# Mutating an antibody Fv against an HNH endonuclease

A glutamine on a helical face of the HNH endonuclease, flanked by glutamates and lysines, met both chains of the starting antibody Fv. Every structure and effect described here was computed, and none was measured.

Target sequence: MITSFKSLAERRLITLNYHKKGSQQYINSLNYFEYARIYFEKNGFPEDNRRVYQSGKRKGQKVGWSDKEEKQQKEDIREFIYEKQLQKFKSQRKSK

Starting Fv: VH: QVQLQESGPGLVKPSETLSLTCTVSGFSVTTAFLHWVRQAPGKGLEWLGVIDLDGNPHYNTPFTSRLTISVDTSKNQFSLKLSSVTAADTAVYYCARQRYGPLAHWGQGTLVTVSS VL: EIVLTQSPDFQSVTPKEKVTITCRASQSIDGPVHWYQQKPDQSPKLLIKHTSELESGIPSRFSGSGSGTDFTLTINSLEAEDAATYYCQQEYDFYLTFGQGTKLEIK

Co-folded model of the target and the binder:
């Protein structure tokens, strides 16, 4: 789950290091994180209302984000990228 | 969950300005194309306009002189104002969110009657 | 501008029959058509996106096809709950256009 510009930068670094530099997957990741930054500038970050562990070694620590929450955030970013690219295409056609 | 809800007066006098607000939740008004669509009683759907991701409105041609669509980011709302209304403006007014092109999410609609 | 003309305007149909609704654009744009269902006193509901893609949660008896100026919505085996008005919609730049609607009733 991306919850700050710091965590966005950390996720970007991990993702880019996973892919071979210059590969299509690397290039796609650069584009994704550029638009994700714009998305979070407009939308802000999710509020952290997660419950905390009540006992044990992790007591007082917040539980992890669910797979549903992670998937939803990724889908929201993908939707924004699509609509932003569509707007750019339409605006370029109209001005020509 | 994504939700949209129209609100505003149900009765407006001729020549006055119809003013509606769409309150959204589950997303920010700045991250989606947001549309106004109306439907006169017993008639089809009529597209009024859209506000884009940069806050720029685009209006259906017949309405360009009377229609204003705007966004209030702090309230997570967008609004419609239609000036100089007549009985022909009596309709159910919908707000809708575009998703991957089509209008995937709609408000429940609000009836506005233009009458003396 | 683009005008979308649907056919028929109205049709009374028997359950389990195949129904075809057409949508004709006044000129060809290189763009998809979307289809909506509206039941009385309800908001429109997205059925088919991008000409032929079924929206999540829509029964598989619905399908869409077409290109150029001619598009169709097909209901393969009509159910009672499919009694509604159906609209096609197309987009040109920022401008949306709806067809006039096709009302289906059950005999």
């Amino acid at each position: 789950m991306i919850t700050s510009f710091k965590s966005l930068a950390e996720r970007r670094l991990i993702t880019l290091n996973y892919h071979k530099k210059g590969s299509q997957q690397y290039i796609n990741s650069l584009n994704y994180f550029e638009y994700a930054r714009i998305y979070f500038e407009k939308n802000g970050f999710p509020e952290d209302n997660r419950r905390v562990y009540q006992s044990g070694k992790r007591k007082g620590q917040k539980v992890g984000w669910s797979d549903k929450e992670e998937k939803q955030q990724k889908e929201d970013i993908r939707e924004f990228i699509y609509e932003k690219q569509l707007q750019k295409f339409k605006s370029q056609r109209k001005s020509k | 969950q994504v939700q949209l809800q129209e609100s505003g007066p149900g009765l407006v006098k001729p020549s006055e300005t119809l003013s509606l607000t769409c309150t959204v939740s589950g997303f920010s008004v700045t991250t989606a194309f947001l549309h106004w669509v109306r439907q006169a009683p017993g008639k089809g759907l009529e597209w009024l306009g859209v506000i884009d991701l940069d806050g720029n409105p685009h209006y259906n041609t017949p309405f360009t002189s009377r229609l204003t669509i705007s966004v209030d980011t702090s309230k997570n709302q967008f609004s419609l104002k239609l000036s100089s209304v007549t009985a022909a403006d009596t309709a159910v007014y919908y707000c809708a969110r575009q998703r991957y092109g089509p209008l995937a999410h709609w408000g429940q609609g609000t009836l506005v009657t233009v009458s003396s | 501008e683009i005008v979308l003309t649907q056919s028929p305007d109205f049709q009374s149909v028997t359950p389990k029959e195949k129904v075809t609704i057409t949508c004709r654009a006044s000129q060809s744009i290189d763009g998809p058509v979307h289809w909506y269902q509206q039941k009385p006193d309800q908001s429109p509901k997205l059925l088919i996106k991008h000409t032929s893609e079924l929206e999540s949660g829509i029964p598989s008896r619905f399908s869409g096809s077409g290109s150029g100026t001619d598009f169709t919505l097909t209901i393969n085996s009509l159910e009672a709950e499919d009694a509604a008005t159906y609209y096609c919609q197309q987009e040109y730049d920022f401008y949306l256009t709806f067809g006039q609607g096709t009302k289906l009733e059950i005999k």

Numbering runs sequentially along each chain, without an antibody scheme. Binder residues are marked heavy or light.

That glutamine, target Q87, initially touched heavy F33, D52, L53 and D54 and light F94. Heavy CDR-H1 lay against target Y39, K42, N43 and F80, heavy CDR-H3 faced the acidic target residues E75, E79 and E83, and light CDR-L3 reached target K90 and R93. Each mutant was compared with the parent sequence, meaning the best design up to that point.

## Heavy T to I at position 31

Predicted affinity rose with T to I at heavy position 31, in CDR-H1. Threonine had rested against target Y39, N43 and F80, and isoleucine kept these contacts while reaching K42. Its larger nonpolar surface probably suited the aromatic rings and the lysine's carbon chain. Heavy S28 gained a hydrogen bond to the target K42 backbone, although heavy R99 lost its salt bridge to target E75. The mutation was kept.

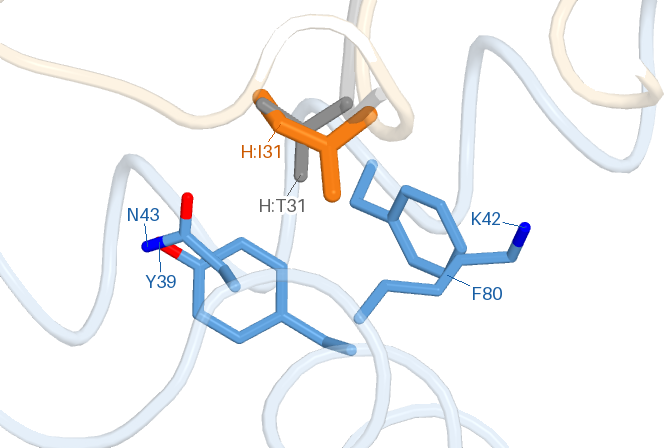
Heavy T to I at position 31, with the old side chain gray, the new one orange, and target Y39, K42, N43 and F80 blue. Dashes in these pictures mark polar contacts in a single prediction; only those that persist from model to model count as bonds in the text.

## Heavy R to W at position 99

R to W at heavy position 99, in CDR-H3, was computed to be unfavorable. Arginine had formed a salt bridge with target E79, which neutral tryptophan could not replace. The mutant had no reliable pose, so the cause stayed uncertain, and the parent sequence was retained.

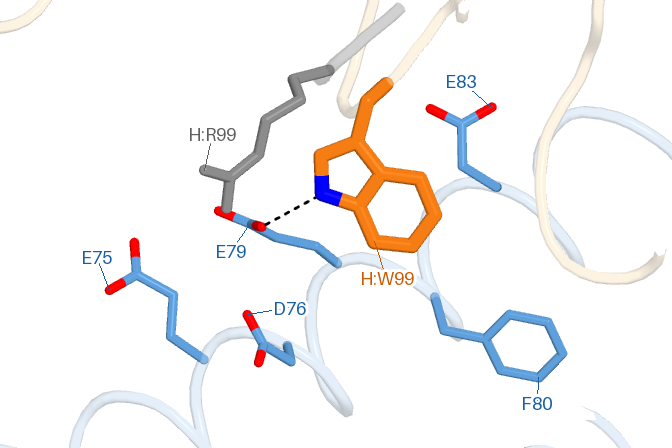
Heavy R to W at position 99, with target E75, D76, E79, F80 and E83.

## Heavy D to H at position 52

Computed binding went down sharply with D to H at heavy position 52, in CDR-H2. Aspartate had sat against target Q87. A bulkier ring may have crowded that spot, but the mutant could not be placed with confidence. It was dropped.

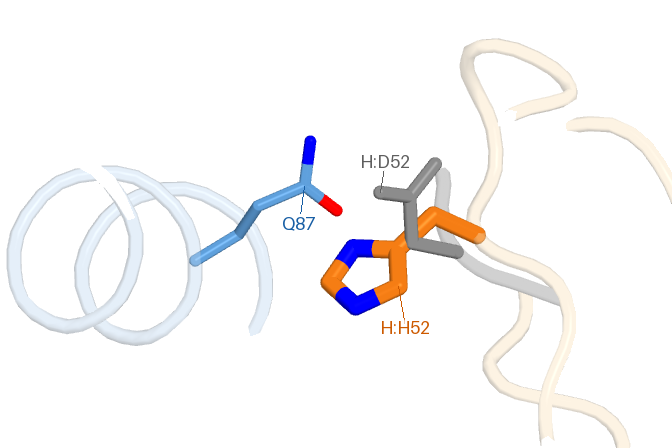
Heavy D to H at position 52, laid onto the parent's pose beside target Q87.

## Heavy L to S at position 53

L to S at heavy position 53 had a negative predicted effect. This CDR-H2 leucine had packed against target E83, K84 and Q87, whereas serine hydrogen-bonded to K84 and Q87. Other polar contacts appeared, including a salt bridge from heavy R99 to target D76, but apparently did not make up for the lost packing. Leucine stayed.

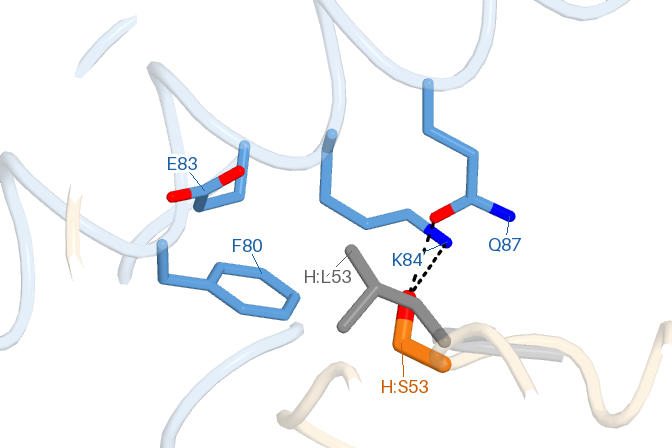
Heavy L to S at position 53, with target F80, E83, K84 and Q87.

## Heavy I to F at position 31 and H to Y at position 58

Predicted affinity fell steeply when heavy I to F at position 31 accompanied heavy H to Y at position 58. Heavy I31 had covered the patch around target Y39 and F80, and heavy H58, in CDR-H2, had hydrogen-bonded to target K94. Either larger side chain might have fitted poorly, but no dependable pose emerged. Neither was kept.

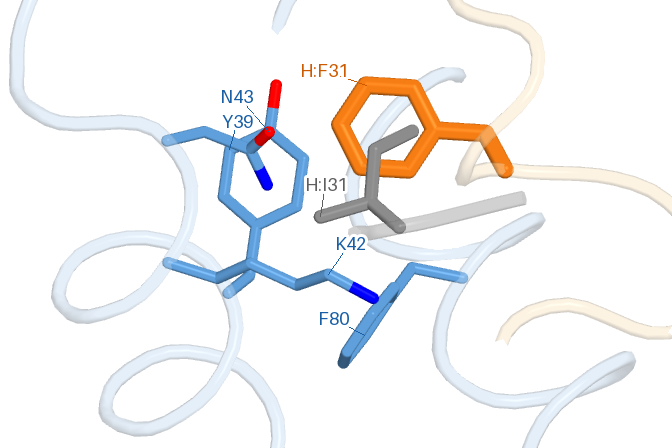
Heavy I to F at position 31, with target Y39, K42, N43 and F80.

## Heavy R to N at position 99 and light F to N at position 94

Heavy R to N at position 99 with light F to N at position 94 was computed to be strongly unfavorable. The arginine had paired with target E79, and the CDR-L3 phenylalanine had lain against target Q87, K90 and K94. Asparagine offered neither the charge nor the broad ring. The pose was uncertain, the two effects were inseparable, and both mutations were discarded.

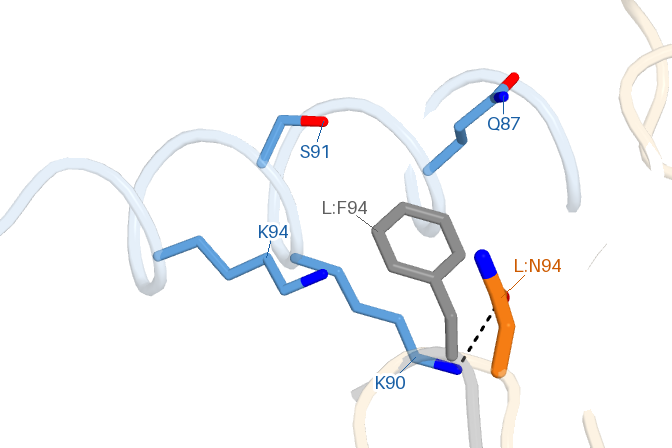
Light F to N at position 94, with target Q87, K90, S91 and K94.

## Heavy F to M at position 27

F to M at heavy position 27 left computed binding about the same. Both hydrophobic side chains only grazed target N43 from CDR-H1, so there was probably little to gain or lose. The parent sequence stood.

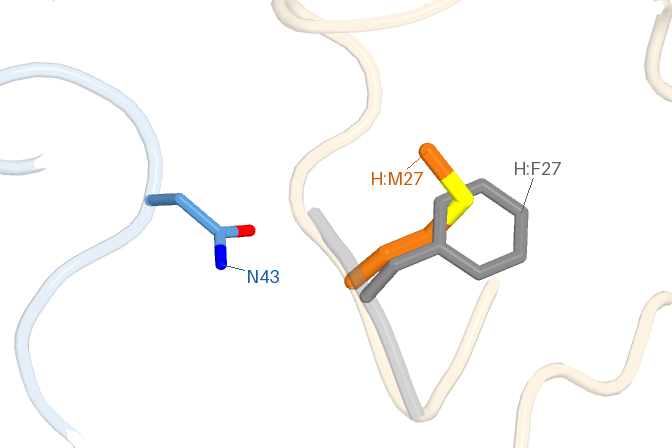
Heavy F to M at position 27, with target N43.

## Heavy G to A at position 101

The predicted effect of G to A at heavy position 101 was positive. Glycine had only brushed target E83, while alanine made a backbone hydrogen bond to it. Heavy Q98 also gained packing and a hydrogen bond with that glutamate. Alanine restricts backbone motion and may have steadied CDR-H3 in a suitable shape. This mutant became the parent sequence.

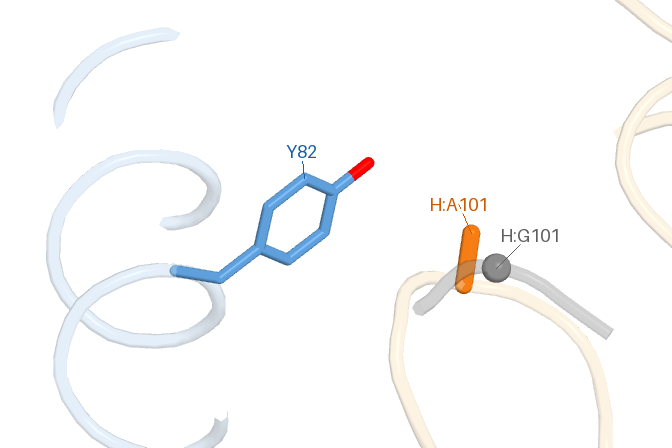
Heavy G to A at position 101, with target Y82.

## Heavy F to Y at position 33

Computed binding went down with F to Y at heavy position 33, in CDR-H1. Tyrosine preserved the ring's packing against target E83 and Q87 and added a hydrogen bond to Q87, while light Y95 gained one to target K94. These contacts did not explain the decline. Phenylalanine was retained.

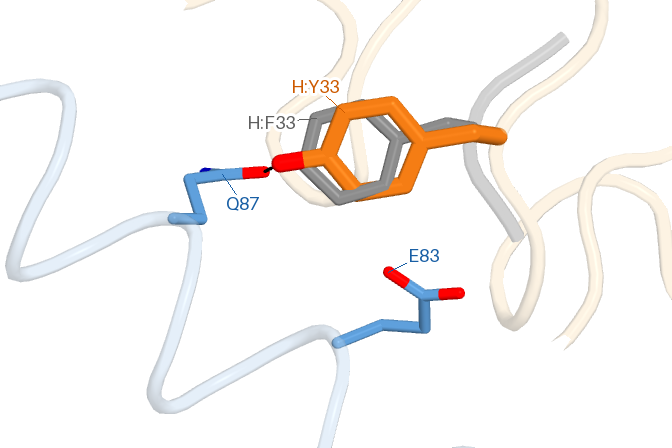
Heavy F to Y at position 33, with target E83 and Q87.

## Heavy P to A at position 57

P to A at heavy position 57 was computed to be roughly neutral. Neither residue made lasting contact with the target from this part of CDR-H2, and the mutation was not carried forward.

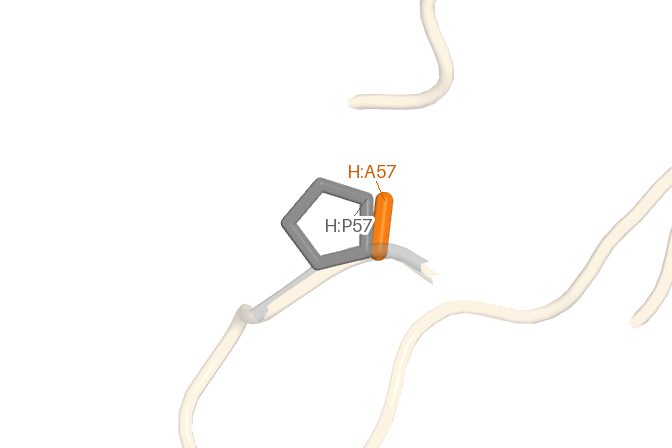
Heavy P to A at position 57, with no target residue near enough to draw.

## Heavy R to W at position 99 and light L to S at position 96

Predicted affinity rose with heavy R to W at position 99 and light L to S at position 96 together. Tryptophan traded arginine's salt bridge with target E79 for packing across target D76 and E79. Neighboring heavy Y100 gained contact with target R78 and a backbone hydrogen bond to E79, and light Y95 bonded to target K94. Light position 96, in CDR-L3, had no stable target contact before or after.

The same tryptophan had been unfavorable earlier, so light S96, the intervening heavy A101, or both may have helped accommodate it. Both mutations entered the parent sequence.

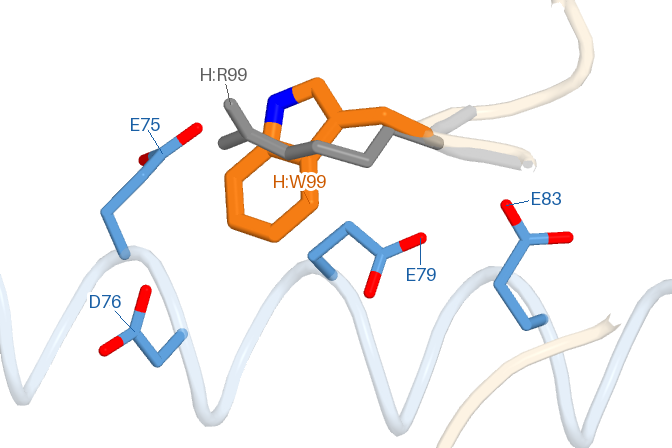
Heavy R to W at position 99, with target E75, D76, E79 and E83.

## Heavy D to H at position 52 and Q to E at position 98

Heavy D to H at position 52 plus heavy Q to E at position 98 had a large negative predicted effect. Heavy D52 had touched target Q87, and heavy Q98 had hydrogen-bonded to target E83, which a new glutamate might repel. However, no trustworthy pose was found, and the histidine alone had already been very damaging. The pair was dropped.

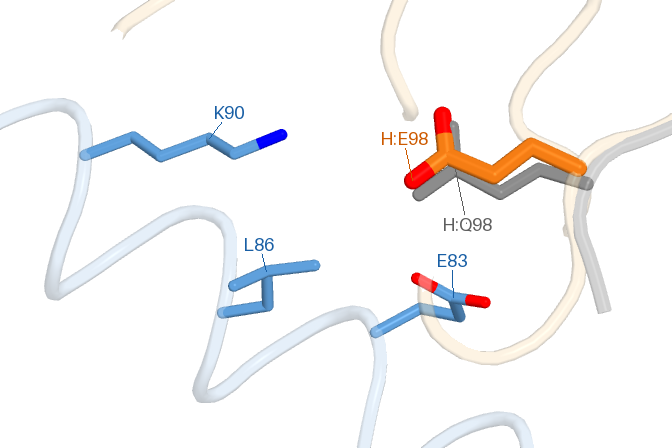
Heavy Q to E at position 98, laid onto the parent's pose with target E83, L86 and K90.

## Heavy F to Y at position 33 in the updated parent sequence

On this parent sequence, F to Y at heavy position 33 made predicted affinity fall sharply. Tyrosine again packed against target E83 and Q87 and bonded to Q87, but heavy Y100 lost a backbone hydrogen bond to target E79. Burying the hydroxyl may have been costly in both backgrounds, though the contacts did not establish this. The mutation was rejected.

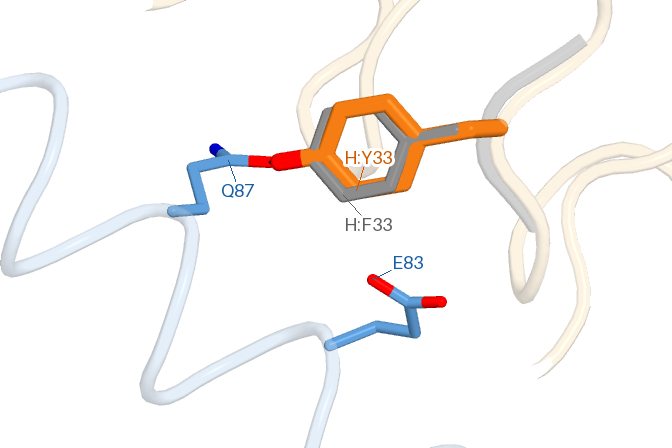
Heavy F to Y at position 33, beside target E83 and Q87.

## Heavy D to L at position 52 and A to Y at position 101

Computed binding went far down with heavy D to L at position 52 and heavy A to Y at position 101. The aspartate had contacted target Q87, and the alanine backbone had bonded to target E83. Lost charge or added bulk could have been responsible, but the mutant's placement was unresolved. Neither mutation was kept.

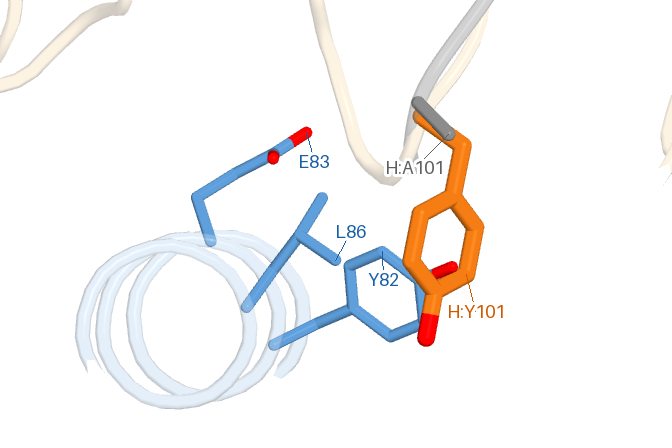
Heavy A to Y at position 101, laid onto the parent's pose with target Y82, E83 and L86.

## Heavy D to P at position 54 and light F to R at position 94

Combining heavy D to P at position 54 with light F to R at position 94 was computed to be highly unfavorable. Heavy D54 had made a salt bridge to target K84 and a hydrogen bond to Q87, and light F94 had covered target Q87, K90 and S91. Proline removed the carboxylate, and arginine may have repelled nearby lysines. Without a credible pose or separate mutants, neither could be singled out. Both were discarded.

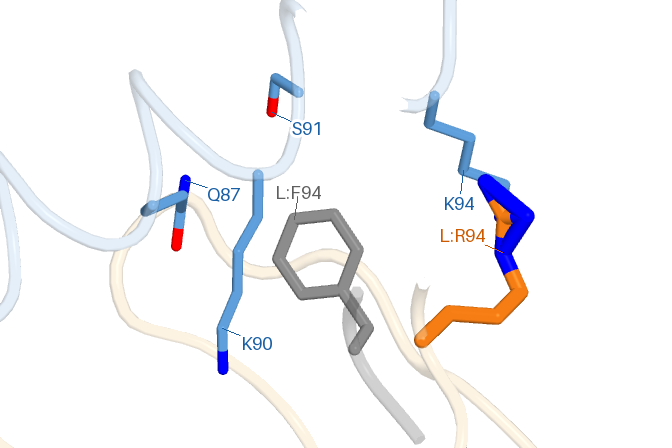
Light F to R at position 94, laid onto the parent's pose with target Q87, K90, S91 and K94.

## Heavy F to M at position 33 and W to R at position 99

Predicted affinity fell with heavy F to M at position 33 and heavy W to R at position 99. Methionine scarcely reached target E83 and Q87, where the ring had packed. Arginine recovered its salt bridge to target E79 but gave up the D76 contact, and heavy Y100 lost its recent gains. New contacts between light Y92 and target R93 apparently did not compensate. Either mutation could have contributed, and the parent sequence stood.

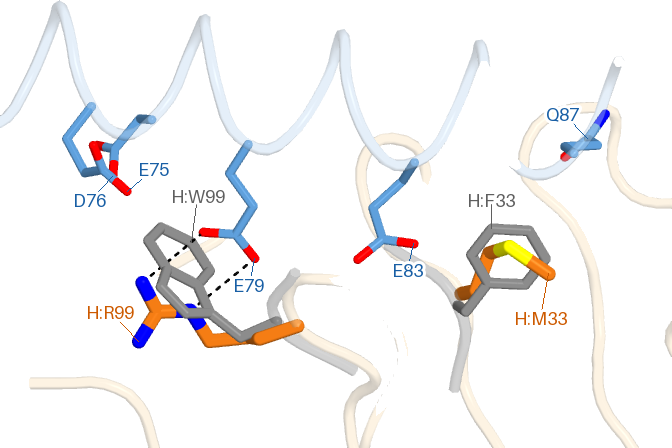
Heavy W to R at position 99 and F to M at position 33, with target E75, D76, E79, E83 and Q87.

## Heavy I to V at position 31

I to V at heavy position 31 left predicted affinity essentially level. Valine kept the contacts with target Y39, K42, N43 and F80. Since it resembles the original threonine in size, nonpolar character probably mattered more here than length. Isoleucine remained.

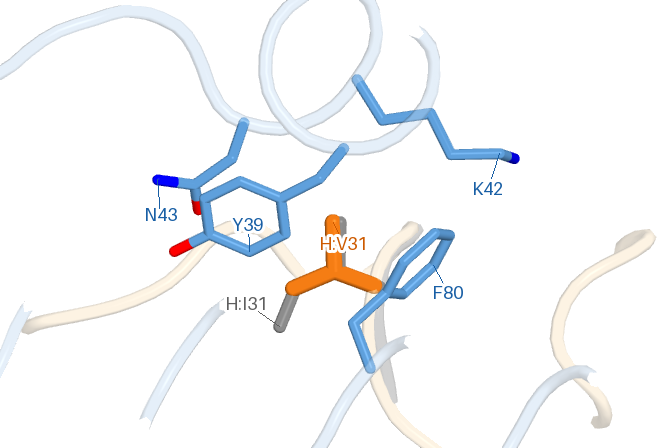
Heavy I to V at position 31, with target Y39, K42, N43 and F80.

## Light F to D at position 94

The predicted effect of F to D at light position 94 was strongly negative. Phenylalanine had spread across target Q87, K90 and S91, whereas aspartate only skimmed K90. Despite gains elsewhere, heavy Y100 lost contacts with target E75 and E79, and light Y95 lost its bond to target K94. Ring packing seemed more valuable here than a charge complementary to the lysines. The mutation was dropped.

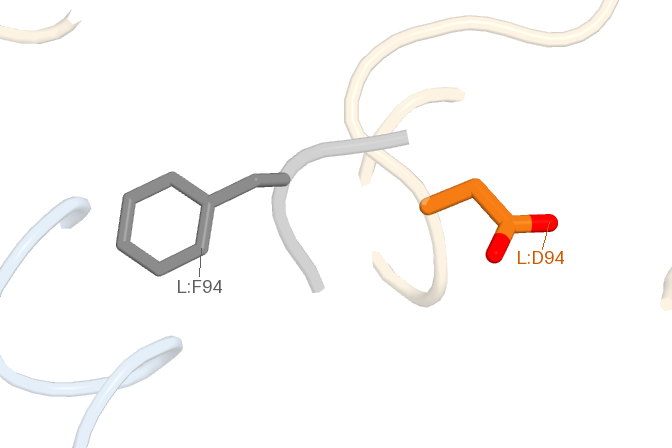
Light F to D at position 94, with the parent laid onto the mutant's pose and no target residue near enough to draw.

## The final design

The best design carried heavy T to I at position 31, heavy R to W at position 99, heavy G to A at position 101 and light L to S at position 96. Its computed binding was far better than that of the starting Fv, and its interface was predicted with moderate confidence.

Final Fv: VH: QVQLQESGPGLVKPSETLSLTCTVSGFSVTIAFLHWVRQAPGKGLEWLGVIDLDGNPHYNTPFTSRLTISVDTSKNQFSLKLSSVTAADTAVYYCARQWYAPLAHWGQGTLVTVSS VL: EIVLTQSPDFQSVTPKEKVTITCRASQSIDGPVHWYQQKPDQSPKLLIKHTSELESGIPSRFSGSGSGTDFTLTINSLEAEDAATYYCQQEYDFYSTFGQGTKLEIK

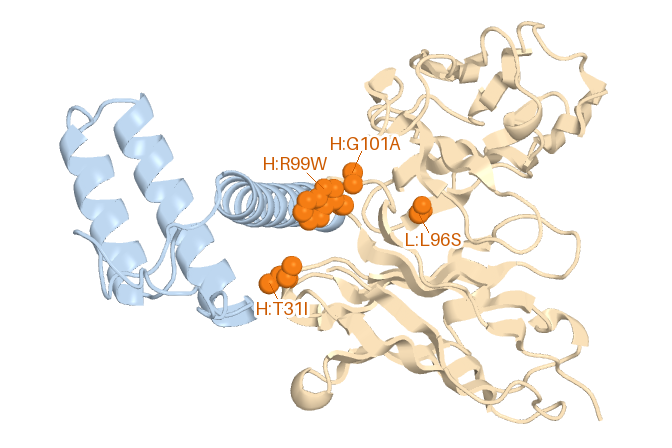
The final complex, with the target pale blue, the binder pale orange and side chains that differ from the start as orange spheres.

## What this target wanted from a binder

The predictions favored nonpolar packing around target Q87, supplied by phenylalanines at heavy 33 and light 94 and leucine at heavy 53. The patch at target Y39 and F80 suited a branched aliphatic residue, isoleucine or valine, at heavy 31.

Along the target's acidic stretch, the favored design used heavy Q98 and a small alanine at heavy 101 against target E83, with heavy Y100 spanning target E75 to Y82. Tryptophan at heavy 99 was favored only in the presence of heavy A101 and light S96. Salt bridges joined heavy D54 to target K84, heavy R97 to target E79, light E91 to target K90 and light D30 to target R93, although none was tested alone.

The predictions argued against histidine in place of heavy D52, tyrosine at heavy 33, serine at heavy 53 and aspartate at light 94. Large aromatics at heavy 31 or 101 and other polar residues at light 94 were disfavored only within double mutants, making those warnings less certain. Even on this highly charged surface, predicted affinity generally favored preserving close packing over exchanging it for extra hydrogen bonds or charge.